Designing a nanobody against a Clostridiales protein-tyrosine-phosphatase

How does a binder grip a surface where aromatic rings lie among acidic and basic side chains? Rings offer area to pack against, but covering the charged groups nearby strips away their water, a cost that polar partners must repay. This is the problem posed by a site on the protein-tyrosine-phosphatase of a Clostridiales bacterium. All structures and outcomes described here are computed predictions, and none has been measured.

Target sequence: MVKVMFVCHGNICRSPMAEYIFSHLVAQKGVQDRILISSSAVSREEIGNDVYPPAKRELKEHGVPCPPRAARRITPREIEEYDYILCMDASNLRYLAAISPLATGKAALFGEYGLQGKEIEDPWYSGRFSRVFDEILLCCQNFLIVLEQKGVFN

Starting nanobody: QVKLEESGGGLVQAGGSLRLSCAASERLDSTDAMAWFRQAPGAEREFVAVIRWSDGSTYYADSVKGRFTISRDNAKVTVYLQMNNLKREDTAVYFCAVIRKRYGPSGNIAEHYWGQGTQVTVSS

A model of the two together, with the target as the first chain:
Amino acid sequence: MVKVMFVCHGNICRSPMAEYIFSHLVAQKGVQDRILISSSAVSREEIGNDVYPPAKRELKEHGVPCPPRAARRITPREIEEYDYILCMDASNLRYLAAISPLATGKAALFGEYGLQGKEIEDPWYSGRFSRVFDEILLCCQNFLIVLEQKGVFN
Amino acid sequence: QVKLEESGGGLVQAGGSLRLSCAASERLDSTDAMAWFRQAPGAEREFVAVIRWSDGSTYYADSVKGRFTISRDNAKVTVYLQMNNLKREDTAVYFCAVIRKRYGPSGNIAEHYWGQGTQVTVSS
Repeated sequence: MVKVMFVCHGNICRSPMAEYIFSHLVAQKGVQDRILISSSAVSREEIGNDVYPPAKRELKEHGVPCPPRAARRITPREIEEYDYILCMDASNLRYLAAISPLATGKAALFGEYGLQGKEIEDPWYSGRFSRVFDEILLCCQNFLIVLEQKGVFN
Repeated sequence: QVKLEESGGGLVQAGGSLRLSCAASERLDSTDAMAWFRQAPGAEREFVAVIRWSDGSTYYADSVKGRFTISRDNAKVTVYLQMNNLKREDTAVYFCAVIRKRYGPSGNIAEHYWGQGTQVTVSS
């Protein structure tokens, strides 16, 4: 079973959007039993909080299920255990390296899967939730193709 | 309440450069950010750039990426926007903002504190 962790700063906007969008795509393909999908933060700032309301609204508008959950911080053990650790921006990568040196050789920018390595901005600051949704969706679609090509679901 | 004082706007020829600055009246917390937004006549205010106070990480609107640079001076509690290769579509009132976390029942809420704005006009 392949394990995928989406990571952002607070685990209330970008990483839960990626988790739920990707979970939705995986379920549509009927392969949800072959993959574990999670999300977490690199900071403690939002621990315990649900998905930020504008991000939740954006998911709902696109028909993506958004069940209640609490923001949480990634652990060094999870960095070791997960097959894919996908960050939204370079700041996330720096914070991860401080949490565990194992992150340096493992974590990657999610934008590598369709944005040519471009960072995915934090909509908490920019207010551009629709743009961020579109970028995350594109990366999710491309990442799913990559996993299929690797035989992950066989 | 934090007060913001923008400066550096003006008239500039297309292809030219301009540097905006914005000083905050009080120190910022590590969870704060400073940002630039802009509003052209008849348009909604749009995001331009932001710098997070904790680690200096930056984000830019696609329309300005590669041409504009946001930077800061922590001691002066001041943010700058270096605008290069200016285009007619960059003409707008530029607003400085402090983005501060405020406690809320479903999580921390972004609260914006705005400056008065400074006009940037790019002539052909």

Residues are numbered sequentially along each chain, not by an antibody scheme. Each variant is built on and compared with the reference, meaning the best design so far.

Variant 1. What happens when I109->Q and A110->P are made together in CDR3? Prediction: The pair is predicted to be beneficial and enters the reference. Alanine rests against target W124, whereas proline meets both W124 and target Y52. Position 109 only grazes those rings before and after, and binder Y59 gains contact with target Y125. Proline sits well against aromatic faces and stiffens a loop, so it is a plausible contributor, but the two swaps are not tested separately.

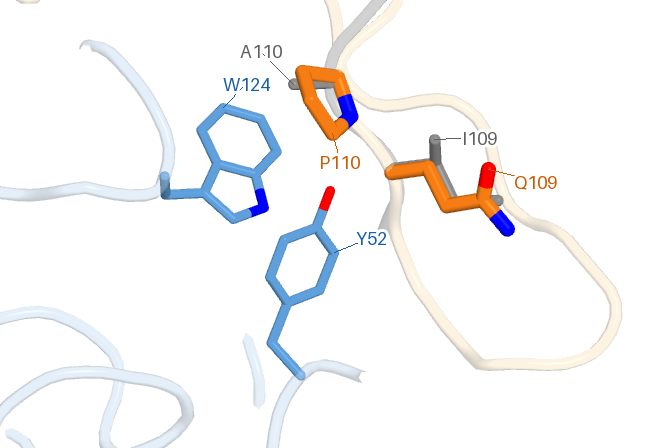
The I109->Q and A110->P swaps, with old side chains in gray, new ones in orange, and target Y52 and W124 in blue. The close-ups each come from a single predicted structure, whose polar contacts are dashed; a bond that most other predictions lack is treated as absent in the text.

Variant 2. How does the design respond to K101->H with P110->F, both in CDR3? Prediction: Predicted affinity is far lower, and the reference stands. In the reference, binder K101 forms salt bridges with target E45 and E46 and lies against W124, while binder P110 touches target Y52 and W124. The variant cannot be placed reliably on the target, so its contacts are unknown. Histidine's shorter, mostly uncharged side chain, phenylalanine's bulk, or both could be responsible.

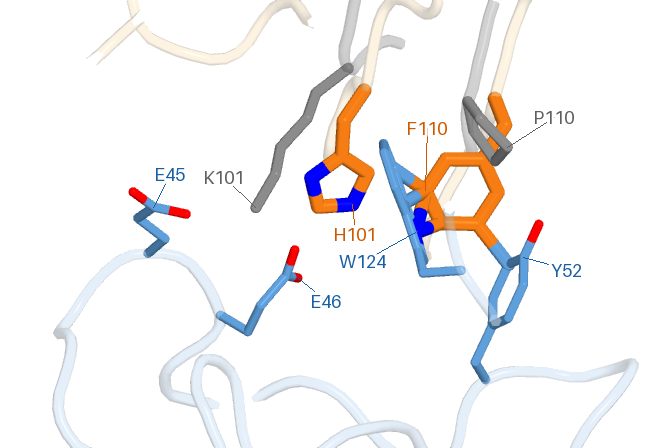
K101->H and P110->F with target E45, E46, Y52 and W124.

Variant 3. What does S57->V do in CDR2? Prediction: Predicted affinity is higher, and valine is carried forward. Serine only brushes target S91 and R94, while valine settles against S91. Its branched side chain probably fills the space better, although binder D55 stops packing against target Y95.

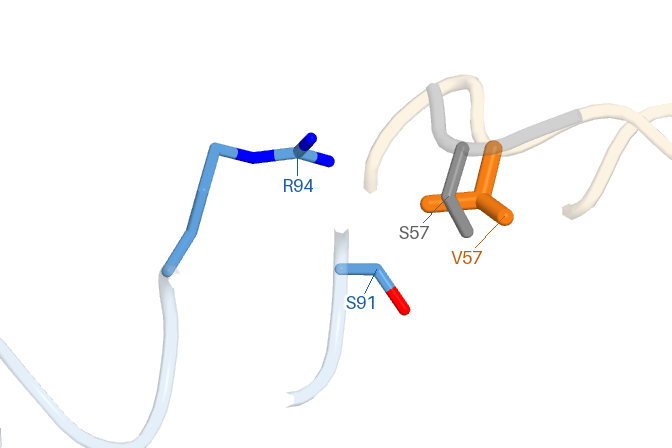
S57->V with target S91 and R94.

Variant 4. What follows from pairing R52->G in CDR2 with N108->R in CDR3? Prediction: The combination is predicted to be strongly deleterious, and neither swap is kept. Binder R52 leans on target H9, whereas glycine finds no lasting partner. Binder N108 packs against and hydrogen-bonds to target E46, and makes a backbone hydrogen bond with target W124; arginine merely rests against target E45. The hydrogen bond from binder D55 to target Y95 and the salt bridge from binder K101 to target E46 also disappear. With losses in both loops, neither swap can be singled out.

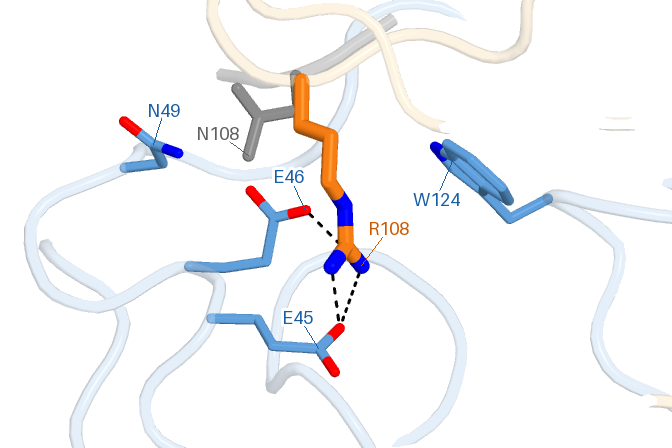
N108->R with target E45, E46, N49 and W124.

Variant 5. How does P110->R in CDR3 compare with the reference? Prediction: Its predicted affinity is lower, so proline stays. Arginine still touches target W124 and adds a hydrogen bond to that residue's backbone, but gives up target Y52. The new bond apparently does not make up for proline's fit against both rings.

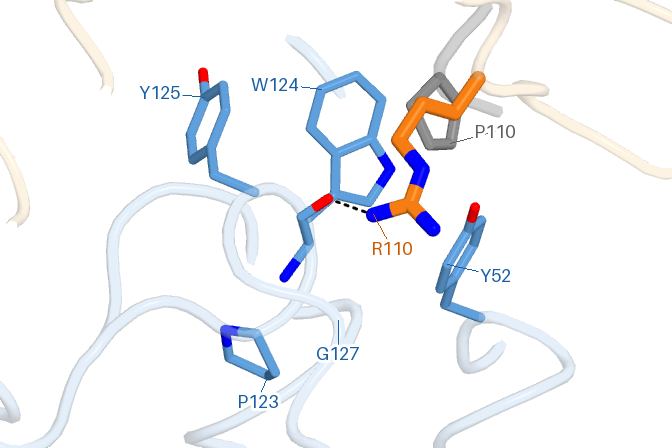
P110->R with target Y52, P123, W124, Y125 and G127.

Variant 6. What is the effect of Y59->E in CDR2? Prediction: This swap is predicted to be deleterious and is dropped. Tyrosine hydrogen-bonds to target D89 and lies across D89, E121, D122 and Y125. Glutamate keeps the E121 contact and bonds to the D122 backbone, but brings a negative charge close to D89. Elsewhere, binder F47 gains contact with target Y125, and binder D62 loses its salt bridge to target K118. Repulsion and reduced packing on this acidic patch are the likely costs.

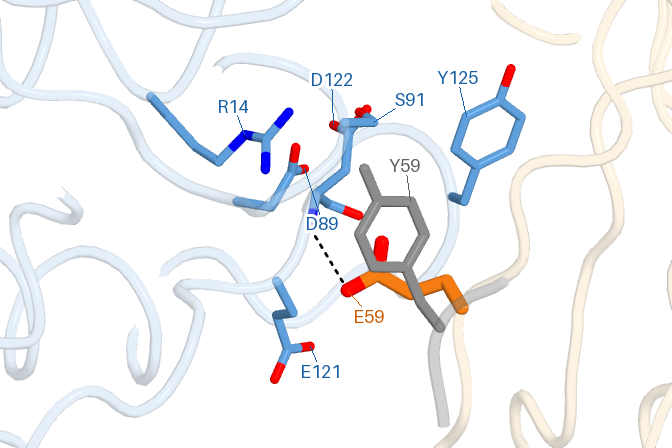
Y59->E with target residues including D89, E121, D122 and Y125.

Variant 7. What about R52->T in CDR2? Prediction: Predicted affinity is lower, and arginine remains. Threonine touches target Y125 in place of target H9. It is probably too short to reach the histidine, and Y125 already has other binder residues against it.

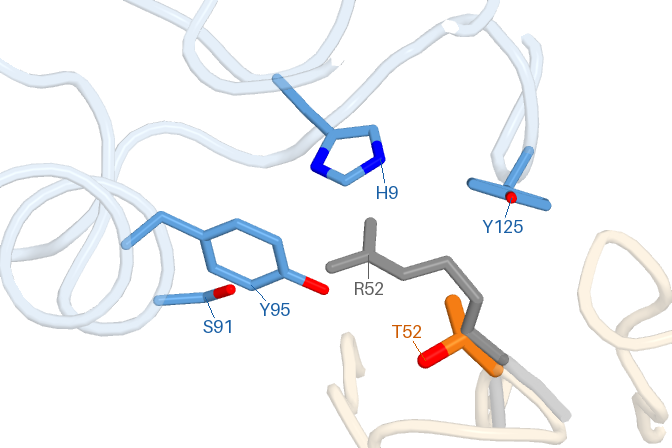
R52->T with target H9, S91, Y95 and Y125.

Variant 8. How does N108->S in CDR3 fare? Prediction: It is predicted to be about neutral, and the reference keeps asparagine. Serine preserves the hydrogen bond to target E46, without asparagine's packing on E46 or its backbone bond with target W124. Binder Y103 gains a hydrogen bond to the backbone of target E45. This suggests that the E46 bond is the main job of position 108, though the added bond may offset some loss.

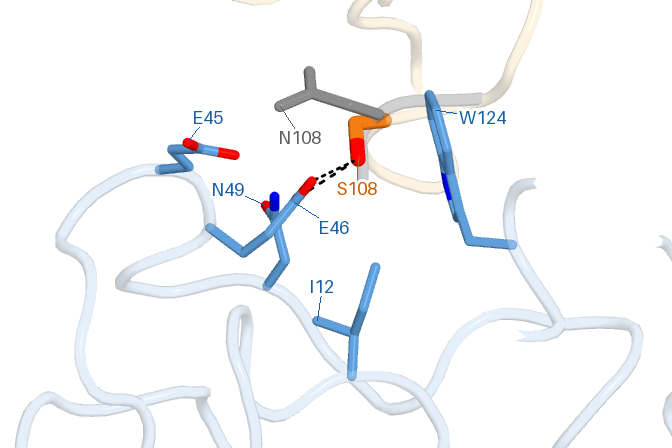
N108->S with target I12, E45, E46, N49 and W124.

Variant 9. What comes of D55->Y in CDR2? Prediction: Predicted affinity is much lower, so aspartate is retained. Its hydrogen bond to target Y95 gives way to simple packing against that residue. Binder V57 also loses contact with target S91, and binder Y59 stops packing on target D89. The larger ring may push its CDR2 neighbours out of position.

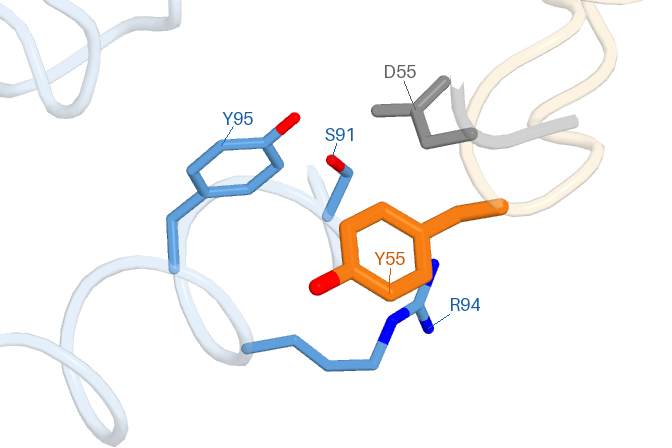
D55->Y with target S91, R94 and Y95.

Variant 10. What does N108->Y do in CDR3? Prediction: Tyrosine is predicted to be deleterious here and is not adopted. It only skims target E45, E46, N49, Y52 and W124, losing the hydrogen bonds that asparagine makes with E46 and W124. Given that serine is tolerated, the spot seems to suit a small polar side chain that can bond to E46.

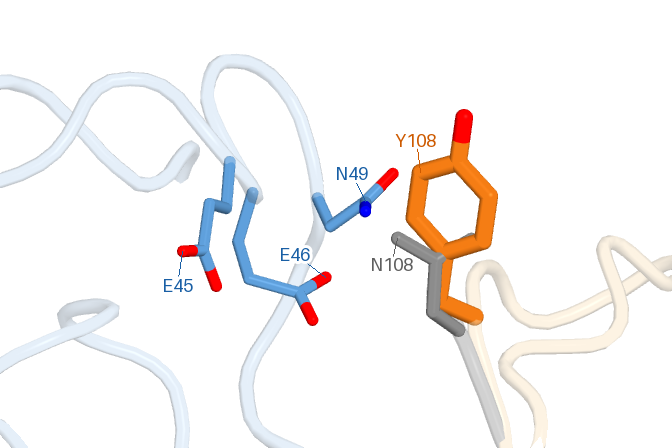
N108->Y with target E45, E46 and N49.

Variant 11. How does the design take P110->L in CDR3? Prediction: The variant has far lower predicted affinity, and the reference is unchanged. Leucine keeps proline's contact with target W124 but not with target Y52, and binder I99 slips off W124. Being nonpolar is evidently not enough; proline's compact shape or its restraint on the backbone may be what counts.

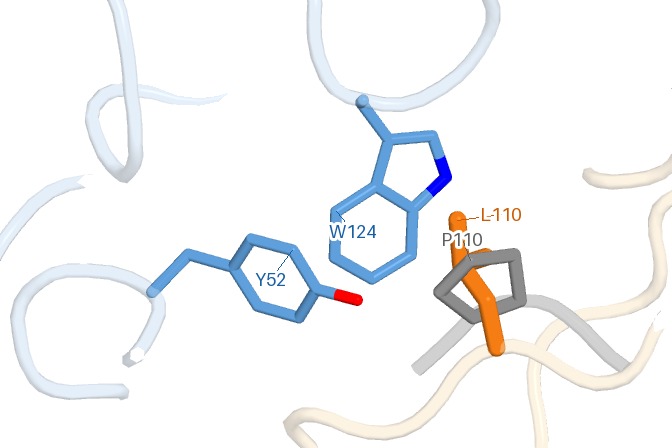
P110->L with target Y52 and W124.

Variant 12. What happens with V57->G in CDR2? Prediction: The swap is predicted to be strongly deleterious, so valine stays. Glycine has no stable contact to replace valine's packing on target S91. Binder R52 and D55 both gain hydrogen bonds to S91, yet these do not rescue the variant. The order of valine, then serine, then glycine suggests that filling this space matters, and glycine may also loosen the loop.

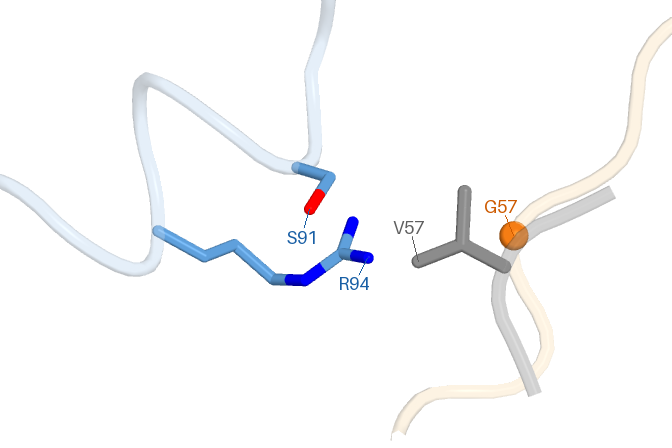
V57->G with target S91 and R94.

Variant 13. Where does R52->L in CDR2 leave the design? Prediction: Predicted affinity is lower, and the swap is set aside. Like threonine, leucine trades target H9 for Y125. Binder T31 gains a backbone hydrogen bond with target Y125, binder F47 meets target R128, and binder D55 moves its hydrogen bond from target Y95 to S91. Packing is lost between binder Y59 and target D89, and between binder I99 and target W124. Every replacement at position 52 loses H9, which points to the value of arginine's reach.

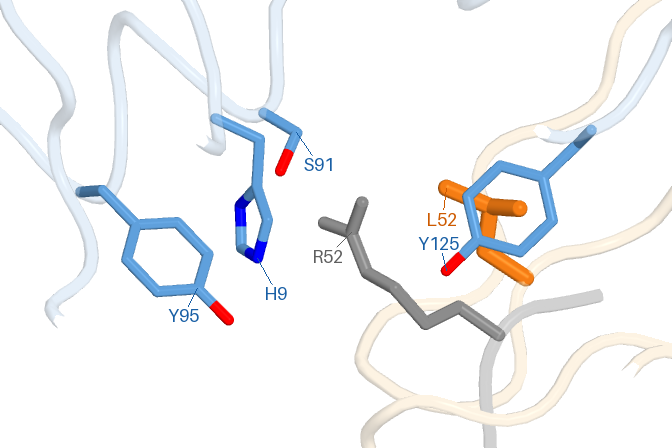
R52->L with target H9, S91, Y95 and Y125.

Variant 14. What is the result of P110->Y in CDR3? Prediction: It is predicted to be highly deleterious, and proline is kept. Tyrosine touches target W124 and hydrogen-bonds to target E46, but loses Y52. Binder K101 gives up its salt bridge to target E45 and its packing on W124, gaining a bond to the E45 backbone. Farther off, binder F47 meets target Y125, while target E121 loses contact with binder Y59 and comes near the like-charged binder D62. The bulky ring appears to unsettle the wider interface.

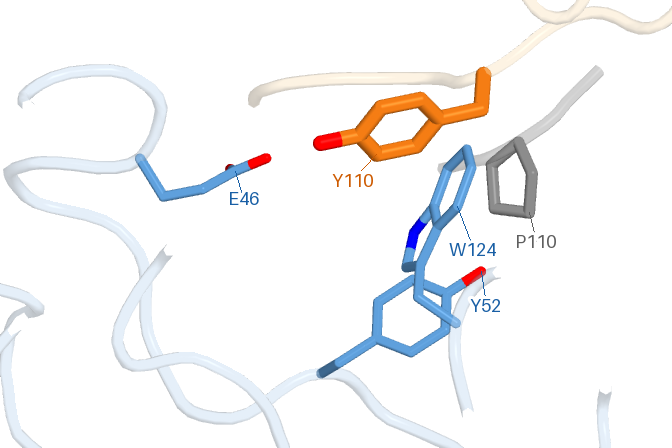
P110->Y with target E46, Y52 and W124.

Variant 15. What does L28->S do in CDR1? Prediction: Predicted affinity is higher, and serine joins the reference. Neither side chain makes lasting contact with the target, so direct contacts do not explain the gain. Binder D32 acquires a hydrogen bond to target Y125, perhaps because the swap lets CDR1 settle differently.

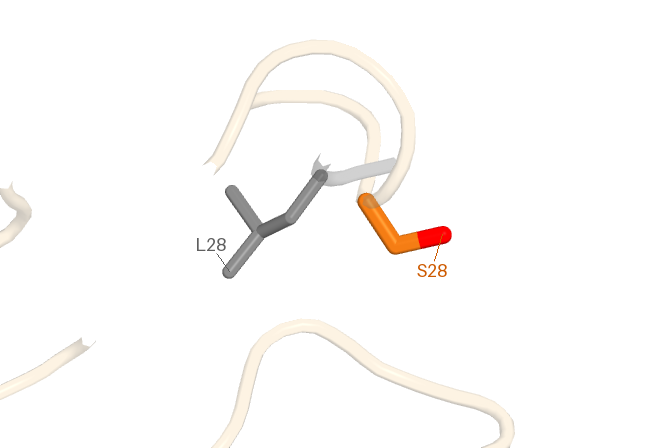
L28->S, with no target residue near enough to be drawn.

Which design comes out best overall? It is variant 15, which carries L28->S, S57->V, I109->Q and A110->P. Its predicted affinity is far higher than that of the starting nanobody, and its interface is modelled with confidence.

Final nanobody: QVKLEESGGGLVQAGGSLRLSCAASERSDSTDAMAWFRQAPGAEREFVAVIRWSDGVTYYADSVKGRFTISRDNAKVTVYLQMNNLKREDTAVYFCAVIRKRYGPSGNQPEHYWGQGTQVTVSS

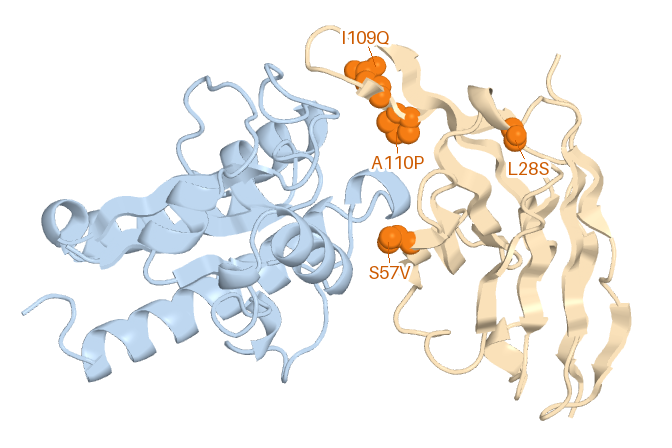
The final complex, with the target in pale blue, the binder in pale orange, and side chains that differ from the start as orange spheres.

What does this target want from a binder? The predictions favor close cover of its aromatic residues. Binder I99, K101 and P110 lie against target W124, and binder Q109 and P110 against target Y52. Position 110 does best with compact proline. Target Y125 is surrounded by binder D32, A33, F47, V50 and Y59, and serine is preferred to leucine at binder position 28, apparently for indirect reasons.

In CDR2, the predictions favor a long arginine at 52 for target H9, a small hydrogen-bonding aspartate at 55 for target Y95, valine at 57 for target S91, and tyrosine at 59 across the acidic patch around target D89. In CDR3, asparagine or serine at 108 supplies a hydrogen bond to target E46. Modelled salt bridges join binder K101 to target E45, binder K65 to target E119, and binder D62 to target K118 and R131, though none of these binder residues is tested alone.

The predictions disfavor larger side chains at binder position 110, tyrosine at 55 or 108, a negative charge at 59, shorter residues at 52 and glycine at 57. In these variants, a new hydrogen bond seldom repays the loss of well-fitted packing.